# Design review: a minibinder for an actinomycete VOC domain protein

The target is a VOC domain-containing protein from Actinomycetes, possibly just one domain of it. Its site combines acidic strands with a partly hydrophobic helix and neighbouring loops, and the binder is a 78-residue helical miniprotein. All structures and binding changes here come from computation, not from the lab.

Target sequence: MHLRHLALPVRDYERSLGFYTKYFGFDATTAQSYPDGTVIVRNADGFDLALHPDAEVSVPSGFLHFGFAMADADAVRVLCARLEADGVAVVERDDEPALVSFKCLDPDGWRVEVYWESAVTVIDKIALHPGRQTRAW

Starting binder: GEAEEALRLIRELRLTPEDRANSEAIVARYQNARRRLRRAERRGNREDILTARYKAARAGEALRRLLVFLDVVRAAQQ

Predicted complex (target, then binder):
């Protein structure tokens, strides 16, 4: 089972489409319009972002967010700098050896996180000691 | 607590330079998140406290995974 889509109410779907295609890897050529006014756009992973026009959209408290994981801490830094240079509000930031992340606001105030996290893995240690079993769970 | 135990194990175990650096960074993330939580609690802003609690919880999860990793390394070296 895979999470395959997100639907967002937005005040102006063209503005939101431009934002997500410019910064977040959604492919504008995949955009499809539906009779209810929804526009759906897809990224390279096959994940669908559905933008539904709603002039009365209300973003809840700042805790609600969605995020994009990146494989490289410097890629997070570069995107953050690009967003700031383009006037996008950056509302949270962490930059330390184990965590590089930020949250920004989309055109309607939806919080979007971009992050990279350092990790350790037990599986590599099992492979380094082939004659000894560990009791890792 | 858990950060002190992790630092003790990092000091005592034979770790590669990369594993040592990553382990130390994970502990530092937790300690930073706890400091930010204490700061947010002193200021009293509700939304800032909720955010700091969440970040501390995520850092705590990373620390617990680190402790599992360090326990496996310890068992393999005994």
């Amino acid at each position: 089972m895979h999470l395959r889509h997100l639907a967002l109410p937005v005040r102006d779907y063209e503005r939101s489409l431009g934002f997500y295609t410019k910064y977040f890897g959604f492919d504008a050529t995949t955009a499809q319009s539906y009779p209810d006014g929804t526009v759906i756009v897809r990224n390279a992973d096959g994940f669908d972002l559905a933008l539904h026009p709603d002039a009365e959209v209300s973003v809840p408290s700042g805790f609600l967010h969605f995020g994009f994981a990146m494989a490289d801490a410097d890629a997070v830094r570069v995107l953050c700098a690009r967003l700031e240079a383009d006037g996008v509000a950056v509302v949270e930031r962490d930059d330390e050896p184990a965590l590089v992340s930020f949250k920004c606001l989309d055109p309607d105030g939806w919080r979007v996180e971009v992050y990279w996290e350092s990790a350790v893995t037990v599986i590599d240690k099992i492979a380094l000691h082939p004659g000894r079993q560990t009791r890792a769970w | 607590g858990e950060a002190e135990e992790a630092l003790r194990l990092i000091r005592e175990l034979r770790l590669t330079p990369e594993d040592r650096a990553n382990s130390e960074a994970i502990v530092a993330r937790y300690q930073n998140a706890r400091r930010r939580l204490r700061r947010a609690e002193r200021r009293g802003n509700r939304e800032d406290i909720l955010t700091a609690r969440y970040k501390a919880a995520r850092a705590g999860e990373a620390l617990r995974r680190l402790l599992v990793f360090l326990d496996v390394v310890r068992a393999a070296q005994q």

At the start, binder helices 2 and 3 present arginines and a lysine to the target's Glu92, Asp94, Glu96 and Glu117. Helix 3 also runs from the target's Phe63 to its Val122 and Arg132. Each design is made from, and compared with, the reference, meaning the best binder so far.

## Helix 2 and the salt bridges

Design 1 combines p.Asn22Glu and p.Asn32Ser in helix 2, where the asparagines hydrogen-bond to the target's Ser118 and Glu96, respectively. I'd call the pair a heavy loser for predicted binding. No reliable complex emerges. Serine may be too short to reach Glu96, and glutamate cannot donate a hydrogen bond as asparagine does, but the effects cannot be separated.

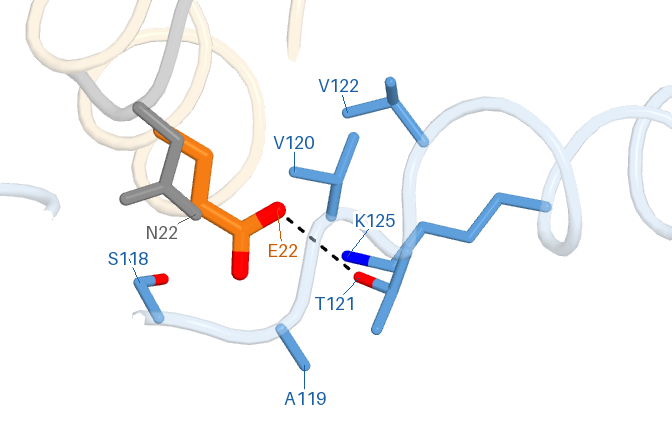
Binder edit p.Asn22Glu near the target's Ser118 and Val120, with the old side chain gray, the new one orange and target residues blue. Dashes in these pictures mark polar contacts in a single prediction; the text goes by what most predictions agree on, which may be fewer bonds.

Design 2 makes p.Arg29Gln and p.Phe69Trp. Binder Arg29 lies against the target's Ala98 and Leu99 and pairs with Glu117, while Phe69, in helix 3, rests on the target's Val120 and Lys125. In the model, these edits render the binder far less sticky, with no dependable pose. Glutamine gives up the charge for the salt bridge, and tryptophan may be too wide.

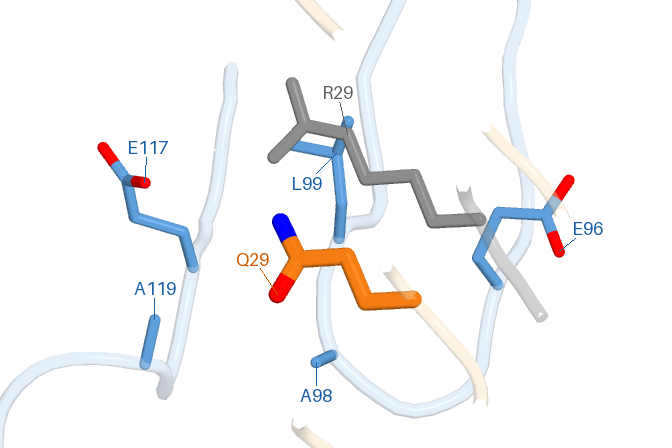
Binder edit p.Arg29Gln beside the target's Ala98, Leu99 and Glu117.

Design 3 brings p.Leu66Glu and p.Ala76Tyr to helix 3. Binder Leu66 grazes the target's Val120; Ala76 sits against the target's His129 and makes a backbone hydrogen bond with Arg132. If both are introduced, binding is expected to weaken sharply. The binder's placement becomes uncertain, perhaps because a charge lands beside valine or a large ring crowds the loop.

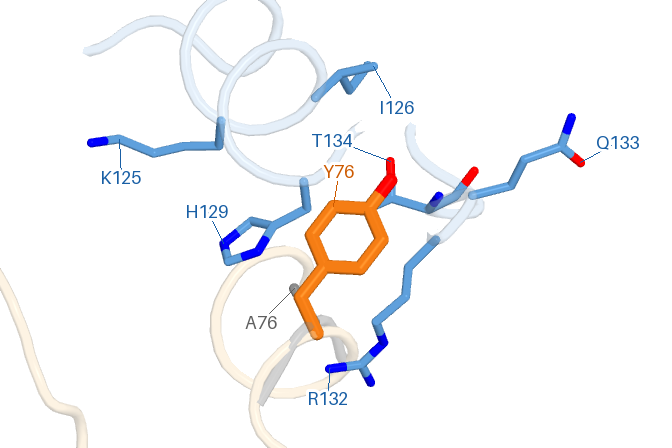
Binder edit p.Ala76Tyr, overlaid on the reference pose, near the target's His129 and Arg132.

Design 4 alters salt-bridging residues with p.Asp19Ser and p.Arg58Lys. Binder Asp19 pairs with the target's Lys125, and Arg58 with the target's Glu117. I'd call this a major loser for modelled binding, and it leaves no trustworthy pose. Serine drops the negative charge, while lysine stays positive but lacks arginine's reach and broad hydrogen-bonding head. Either could matter.

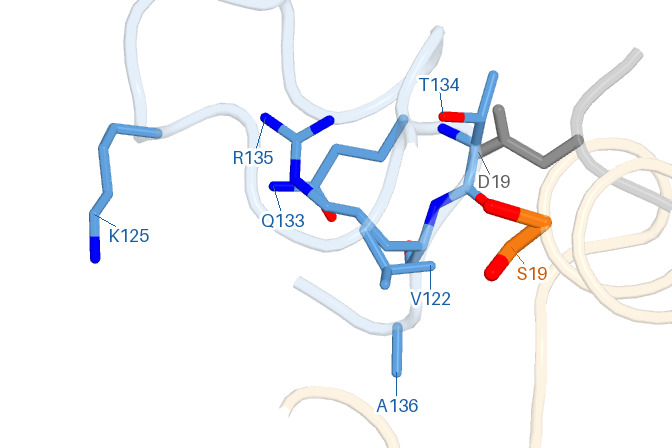
Binder edit p.Asp19Ser near the target's Val122 and Lys125.

Design 5 joins p.Arg58Lys to p.Ala76Gln, replacing the binder residues that meet the target's Glu117 and its His129 and Arg132. The combination renders the binder much less sticky in the prediction, which settles on no clear arrangement. Sharing a lysine with design 4 suggests that charge alone is insufficient at binder position 58, though that edit is never tested by itself.

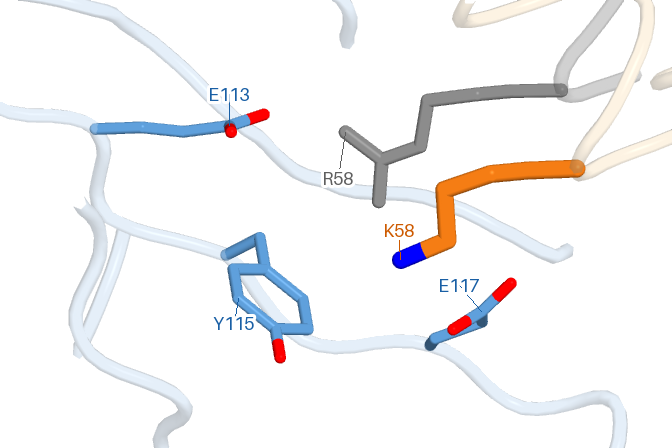
Binder edit p.Arg58Lys facing the target's Glu113, Tyr115 and Glu117.

Design 6 carries p.Thr16Asp and p.Lys55Ala. Binder Thr16 is a loop residue without a consistent target partner, whereas Lys55 in helix 3 bridges the target's Glu92 and Asp94. With these edits, computed binding falls steeply and the docking is unresolved. Removing a positive charge from that acidic patch is the likelier cause.

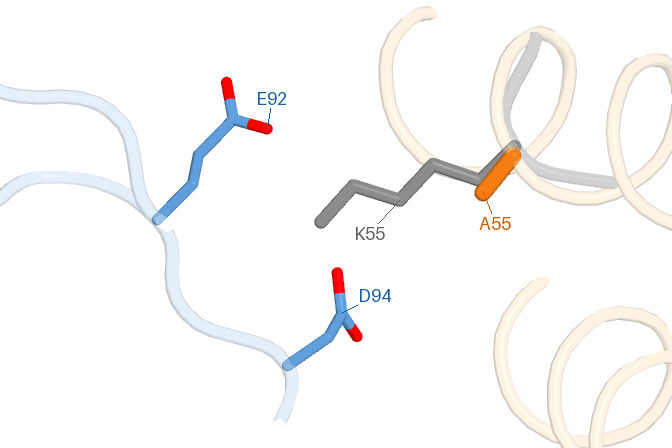
Binder edit p.Lys55Ala, overlaid on the reference pose, opposite the target's Glu92 and Asp94.

## Contacts with the target's loops

Design 7 edits opposite ends of helix 3 with p.Glu47Asp and p.Ala76Val. Binder Glu47 only brushes the target's Gly62, and Ala76 meets His129 and Arg132. I'd call the pair neutral for predicted binding, so it is not kept. Asp47 finds no regular partner; Val76 retains the target's His129 without the backbone bond to Arg132. Elsewhere, binder Arg29 gains packing against the target's Glu117, and Asn22 loses its bond to Ser118. These changes may roughly cancel.

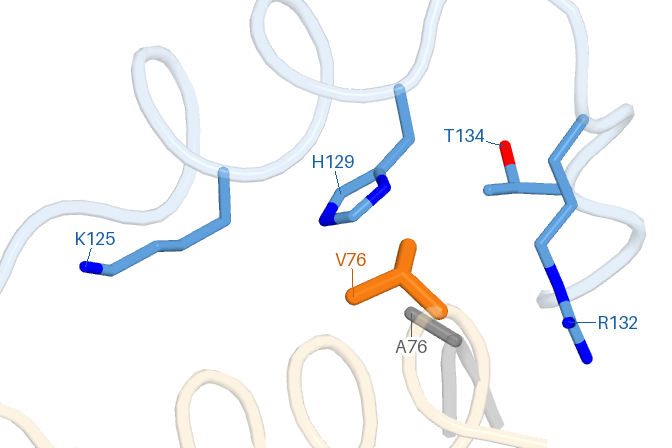
Binder edit p.Ala76Val near the target's His129 and Arg132.

Design 8 pairs p.Ala25Leu with p.Glu47Gly. Binder Ala25, in helix 2, nestles against the target's Pro97 and Ala98, while Glu47 skims Gly62. The edits render the modelled binder far less sticky, and no convincing pose remains. Leucine may not fit where a methyl group did, and glycine may loosen helix 3.

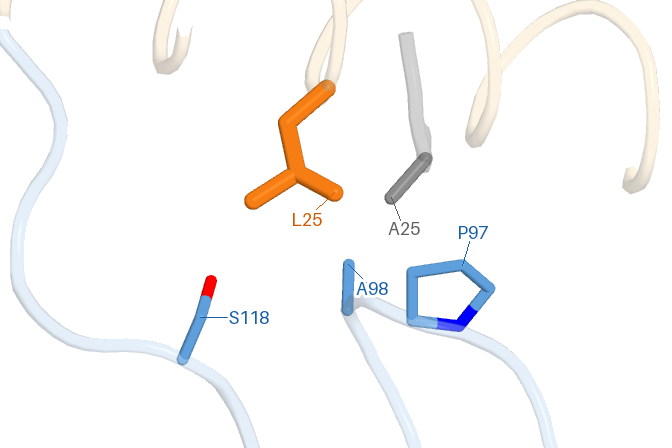
Binder edit p.Ala25Leu beside the target's Pro97, Ala98 and Ser118.

Design 9 makes p.Asn22Thr and p.Tyr54Phe. Binder Asn22 hydrogen-bonds to the target's Ser118, and Tyr54, in helix 3, lies on the target's Phe63 and His65. If these edits are introduced, binding is predicted to improve, and this design becomes the reference. Thr22 now packs against the target's Val120, plausibly through its methyl group, and Phe54 keeps tyrosine's partners. Neither the Ser118 bond nor the tyrosine hydroxyl appears essential, but the credit cannot be divided.

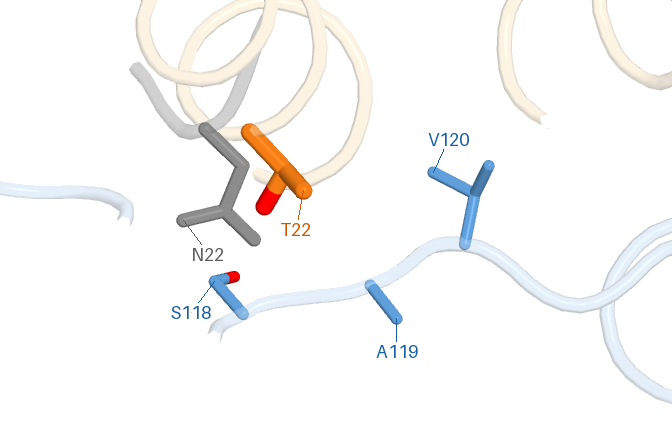
Binder edit p.Asn22Thr near the target's Ser118, Ala119 and Val120.

Design 10 introduces p.Arg14Trp and p.Ala28Asn. Binder Arg14, in a loop, has no lasting target contact, and Ala28 in helix 2 only just reaches the target's Glu96. I'd call these edits neutral for computed binding, and the reference stands. The pose shifts, but neither new side chain holds on to the target, consistent with both being peripheral.

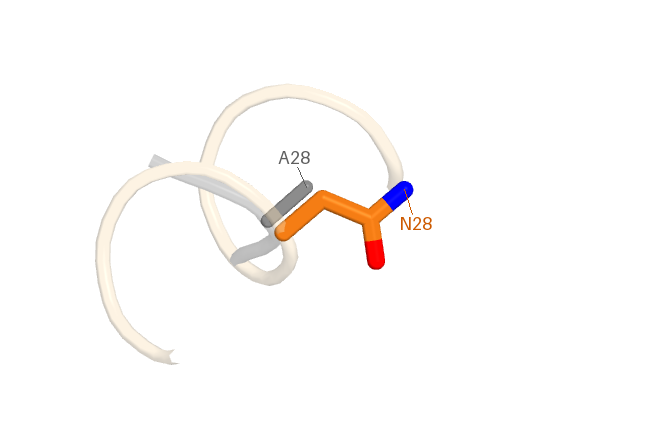
Binder edit p.Ala28Asn, with no target residue close enough to draw.

Design 11 enlarges helix 3 residues through p.Leu50Phe and p.Phe69Trp. Binder Leu50 lightly touches the target's Phe63, and Phe69 rests on Val120 and Lys125. In the model, the pair renders the binder much less sticky, without a reliable fit. Tryptophan also appears in design 2, so crowding at binder position 69 is a reasonable suspicion, although Phe50 could contribute.

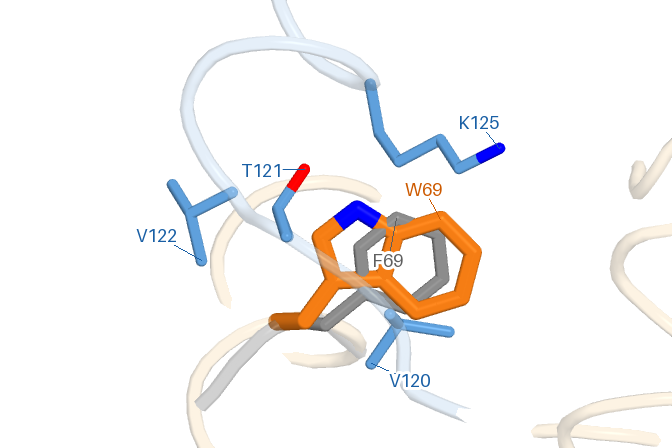
Binder edit p.Phe69Trp, overlaid on the reference pose, near the target's Val120, Val122 and Lys125.

Design 12 combines p.Thr16Tyr and p.Ala25Met. Binder Thr16 has no stable partner on the target, while Ala25 fits against Pro97 and Ala98. If both go in, binding is expected to drop greatly, and the complex is poorly defined. As with leucine in design 8, a longer side chain at binder position 25 may push helix 2 off the target's loop.

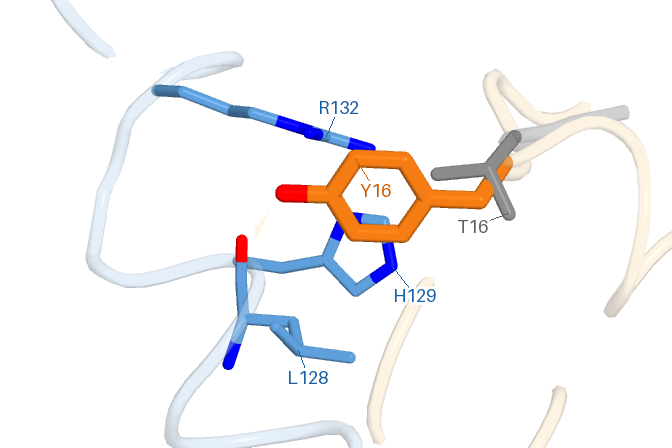
Binder edit p.Thr16Tyr, overlaid on the reference pose, near the target's Leu128, His129 and Arg132.

Design 13 makes p.Asn32Arg and p.Ala76Leu. Binder Asn32 hydrogen-bonds to the target's Glu96; in the current reference, Ala76 has no consistent contact. I'd call this pair a winner for predicted binding, and it is carried forward as the reference. The pose shifts, Arg32 forms a salt bridge with the target's Glu96, and Leu76 packs against the target's Lys125 and Arg132. Arginine complements the acidic patch, and leucine can lean on the hydrocarbon stems of basic residues, so both may help.

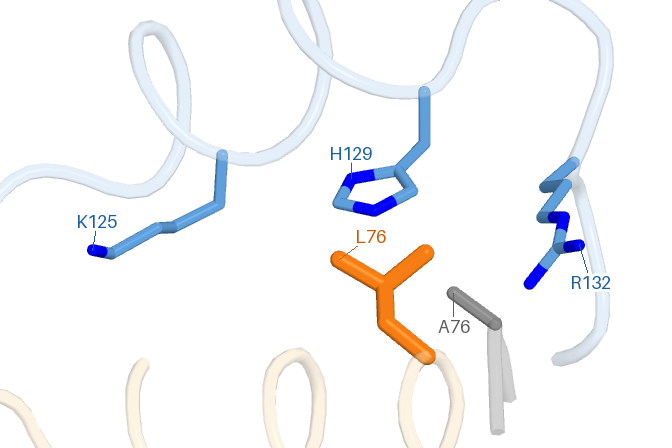
Binder edit p.Ala76Leu beside the target's Lys125, His129 and Arg132.

## Along helix 3

Design 14 carries p.Thr51His and p.Gln78Glu. Binder Thr51 grazes the target's Glu92, and the terminal Gln78 now has no regular partner. These edits render the binder less sticky in the prediction and are dropped. His51 packs against the target's Phe63, and Glu78 makes glancing contact with Arg132. Both look harmless, so the contacts do not explain the loss.

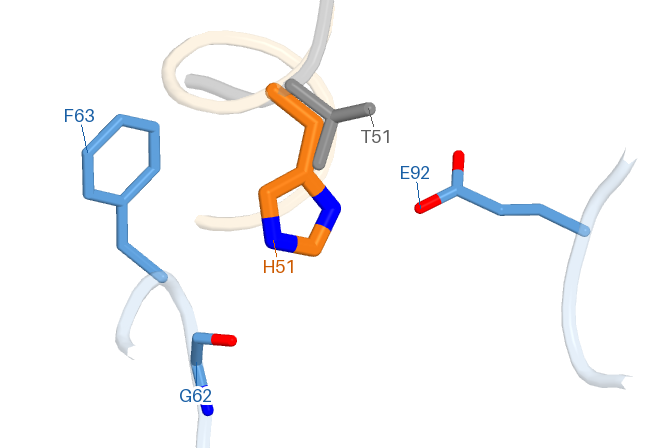
Binder edit p.Thr51His near the target's Gly62, Phe63 and Glu92.

Design 15 replaces arginines with p.Arg58Leu and p.Arg74Met. Binder Arg58 now pairs with the target's Glu113, whereas Arg74 lacks a steady contact. If these edits are made, modelled binding weakens severely and no credible pose survives. Leucine cannot form the salt bridge, which, alongside the lysine designs, points toward keeping arginine at binder position 58.

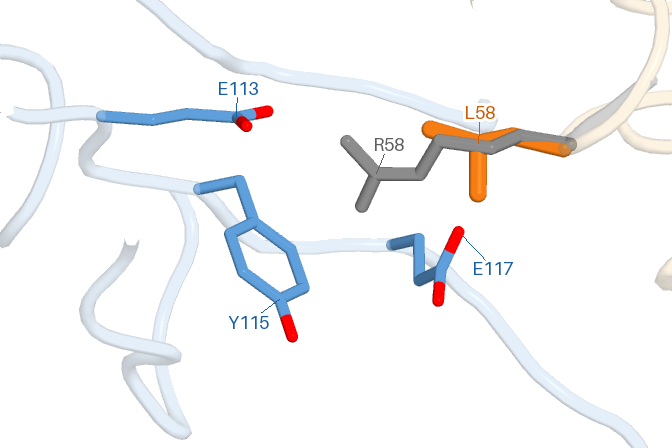
Binder edit p.Arg58Leu, overlaid on the reference pose, facing the target's Glu113, Tyr115 and Glu117.

Design 16 makes p.Leu66Tyr and p.Leu76Tyr. Binder Leu66 sits against the target's Val120, and Leu76 against Lys125 and Arg132. I'd call the pair a heavy loser for computed binding, with the binder's position left in doubt. Rigid rings may fit poorly where leucines do. Design 3 edits the same positions, so it cannot show which one is responsible.

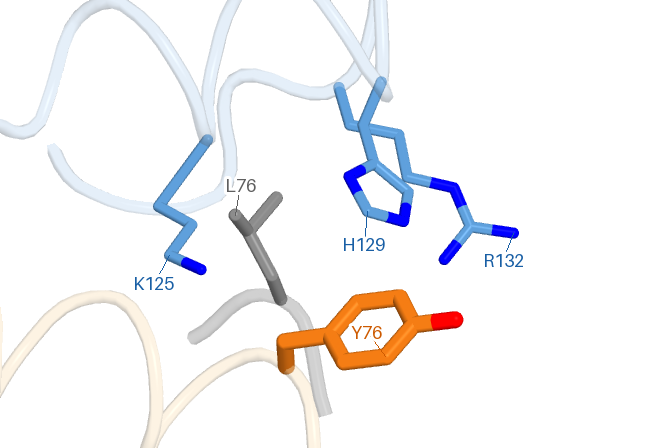
Binder edit p.Leu76Tyr, overlaid on the reference pose, near the target's Lys125, His129 and Arg132.

Design 17 combines p.Phe54Asp and p.Arg65Val. Binder Phe54 lies on the target's Phe63 and His65, and Arg65 just brushes the target's Val120. In the model, these edits render the binder far stickier, making this the new reference. The pose shifts: Val65 packs against the target's Val122, Ile123 and Trp137, while Asp54 keeps only Phe63. Binder Glu5 gains a salt bridge with the target's Arg135, and Glu47 engages Ser61 and the Gly62 backbone. Binder Thr22, Leu66 and Phe69 all leave the target's Val120. A compact nonpolar residue probably lets helix 3 settle into the hydrophobic patch, though aspartate's share is unknown.

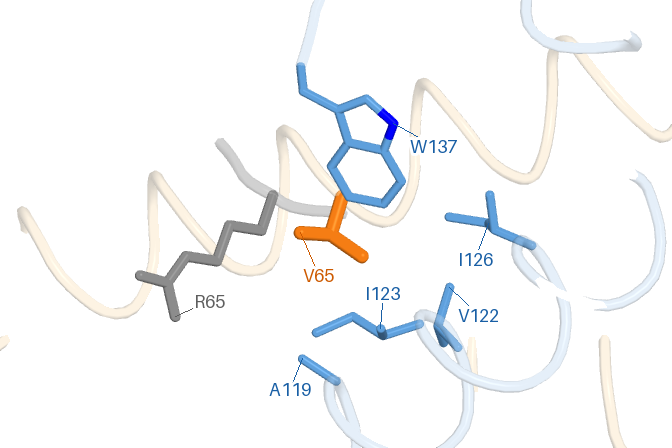
Binder edit p.Arg65Val among the target's Val122, Ile123, Ile126 and Trp137.

Design 18 introduces p.Leu50Met and p.Val72Leu. Binder Leu50 now packs against the target's Phe63, and Val72 against His129, Arg132 and Gln133. If both are introduced, binding is predicted to weaken greatly, with no secure pose. The chemistry stays hydrophobic, so shape is the likely issue: each replacement reaches farther than the original.

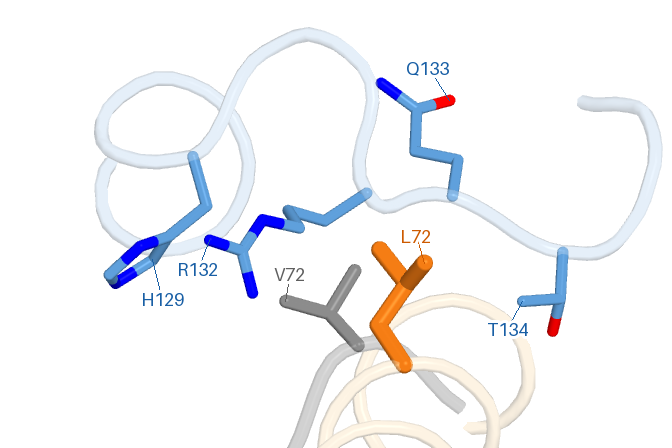
Binder edit p.Val72Leu, overlaid on the reference pose, near the target's His129, Arg132 and Gln133.

Design 19 makes p.Ile26Tyr and p.Glu47Leu. Binder Ile26, in helix 2, skims the target's Ala98, Ser118, Ala119 and Val122; Glu47 lies against Ser61 and hydrogen-bonds to it and to the Gly62 backbone. I'd call this a major loser for predicted binding, and it yields no dependable complex. Tyrosine may overfill its space, and leucine cannot supply glutamate's hydrogen bonds.

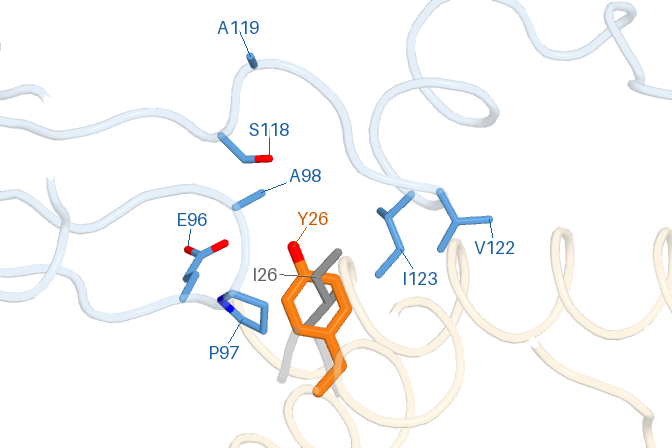
Binder edit p.Ile26Tyr near the target's Ala98, Ser118, Ala119 and Val122.

## The interface as a whole

Design 17 is the best overall, with a confidently modelled interface and far better predicted binding than the start. It carries p.Asn22Thr, p.Asn32Arg, p.Tyr54Asp (by way of phenylalanine), p.Arg65Val and p.Ala76Leu.

Final binder: GEAEEALRLIRELRLTPEDRATSEAIVARYQRARRRLRRAERRGNREDILTARDKAARAGEALRVLLVFLDVVRALQQ

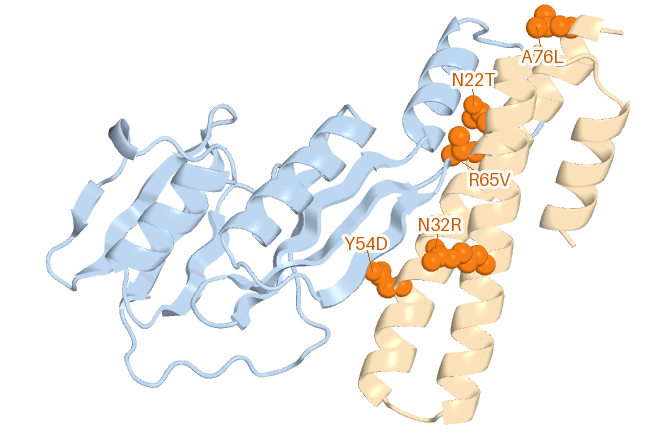
The final complex, with the target pale blue, the binder pale orange and side chains that differ from the start as orange spheres.

The predictions favor positive charge against the target's acidic face. Binder Arg29 pairs with the target's Glu117, Arg32 with Asp94 and Glu96, Arg36 with Asp94, Lys55 with Glu92 and Asp94, and Arg58 with Glu113. Acidic side chains suit the remaining polar contacts: binder Asp19 meets the target's Lys125, Glu5 and Asp71 meet Arg135, and Glu47 meets Ser61 and Gly62.

They also favor closely fitted nonpolar side chains. Binder Val65, Val68 and Phe69 cover the target's patch from Val122 to Trp137, with Val72 and Leu76 against His129 and Arg132. Binder Ala25 fits against the target's Pro97 and Ala98, and Leu50 against Phe63, while position 54 needs no aromatic ring in this pose.

Because every edit comes with a partner, the warnings are inferences. The predictions argue against replacing binder Arg29, Lys55, Arg58 or Asp19, enlarging Ala25, Phe69 or Val72, and putting tyrosine at binder positions 26, 66 or 76.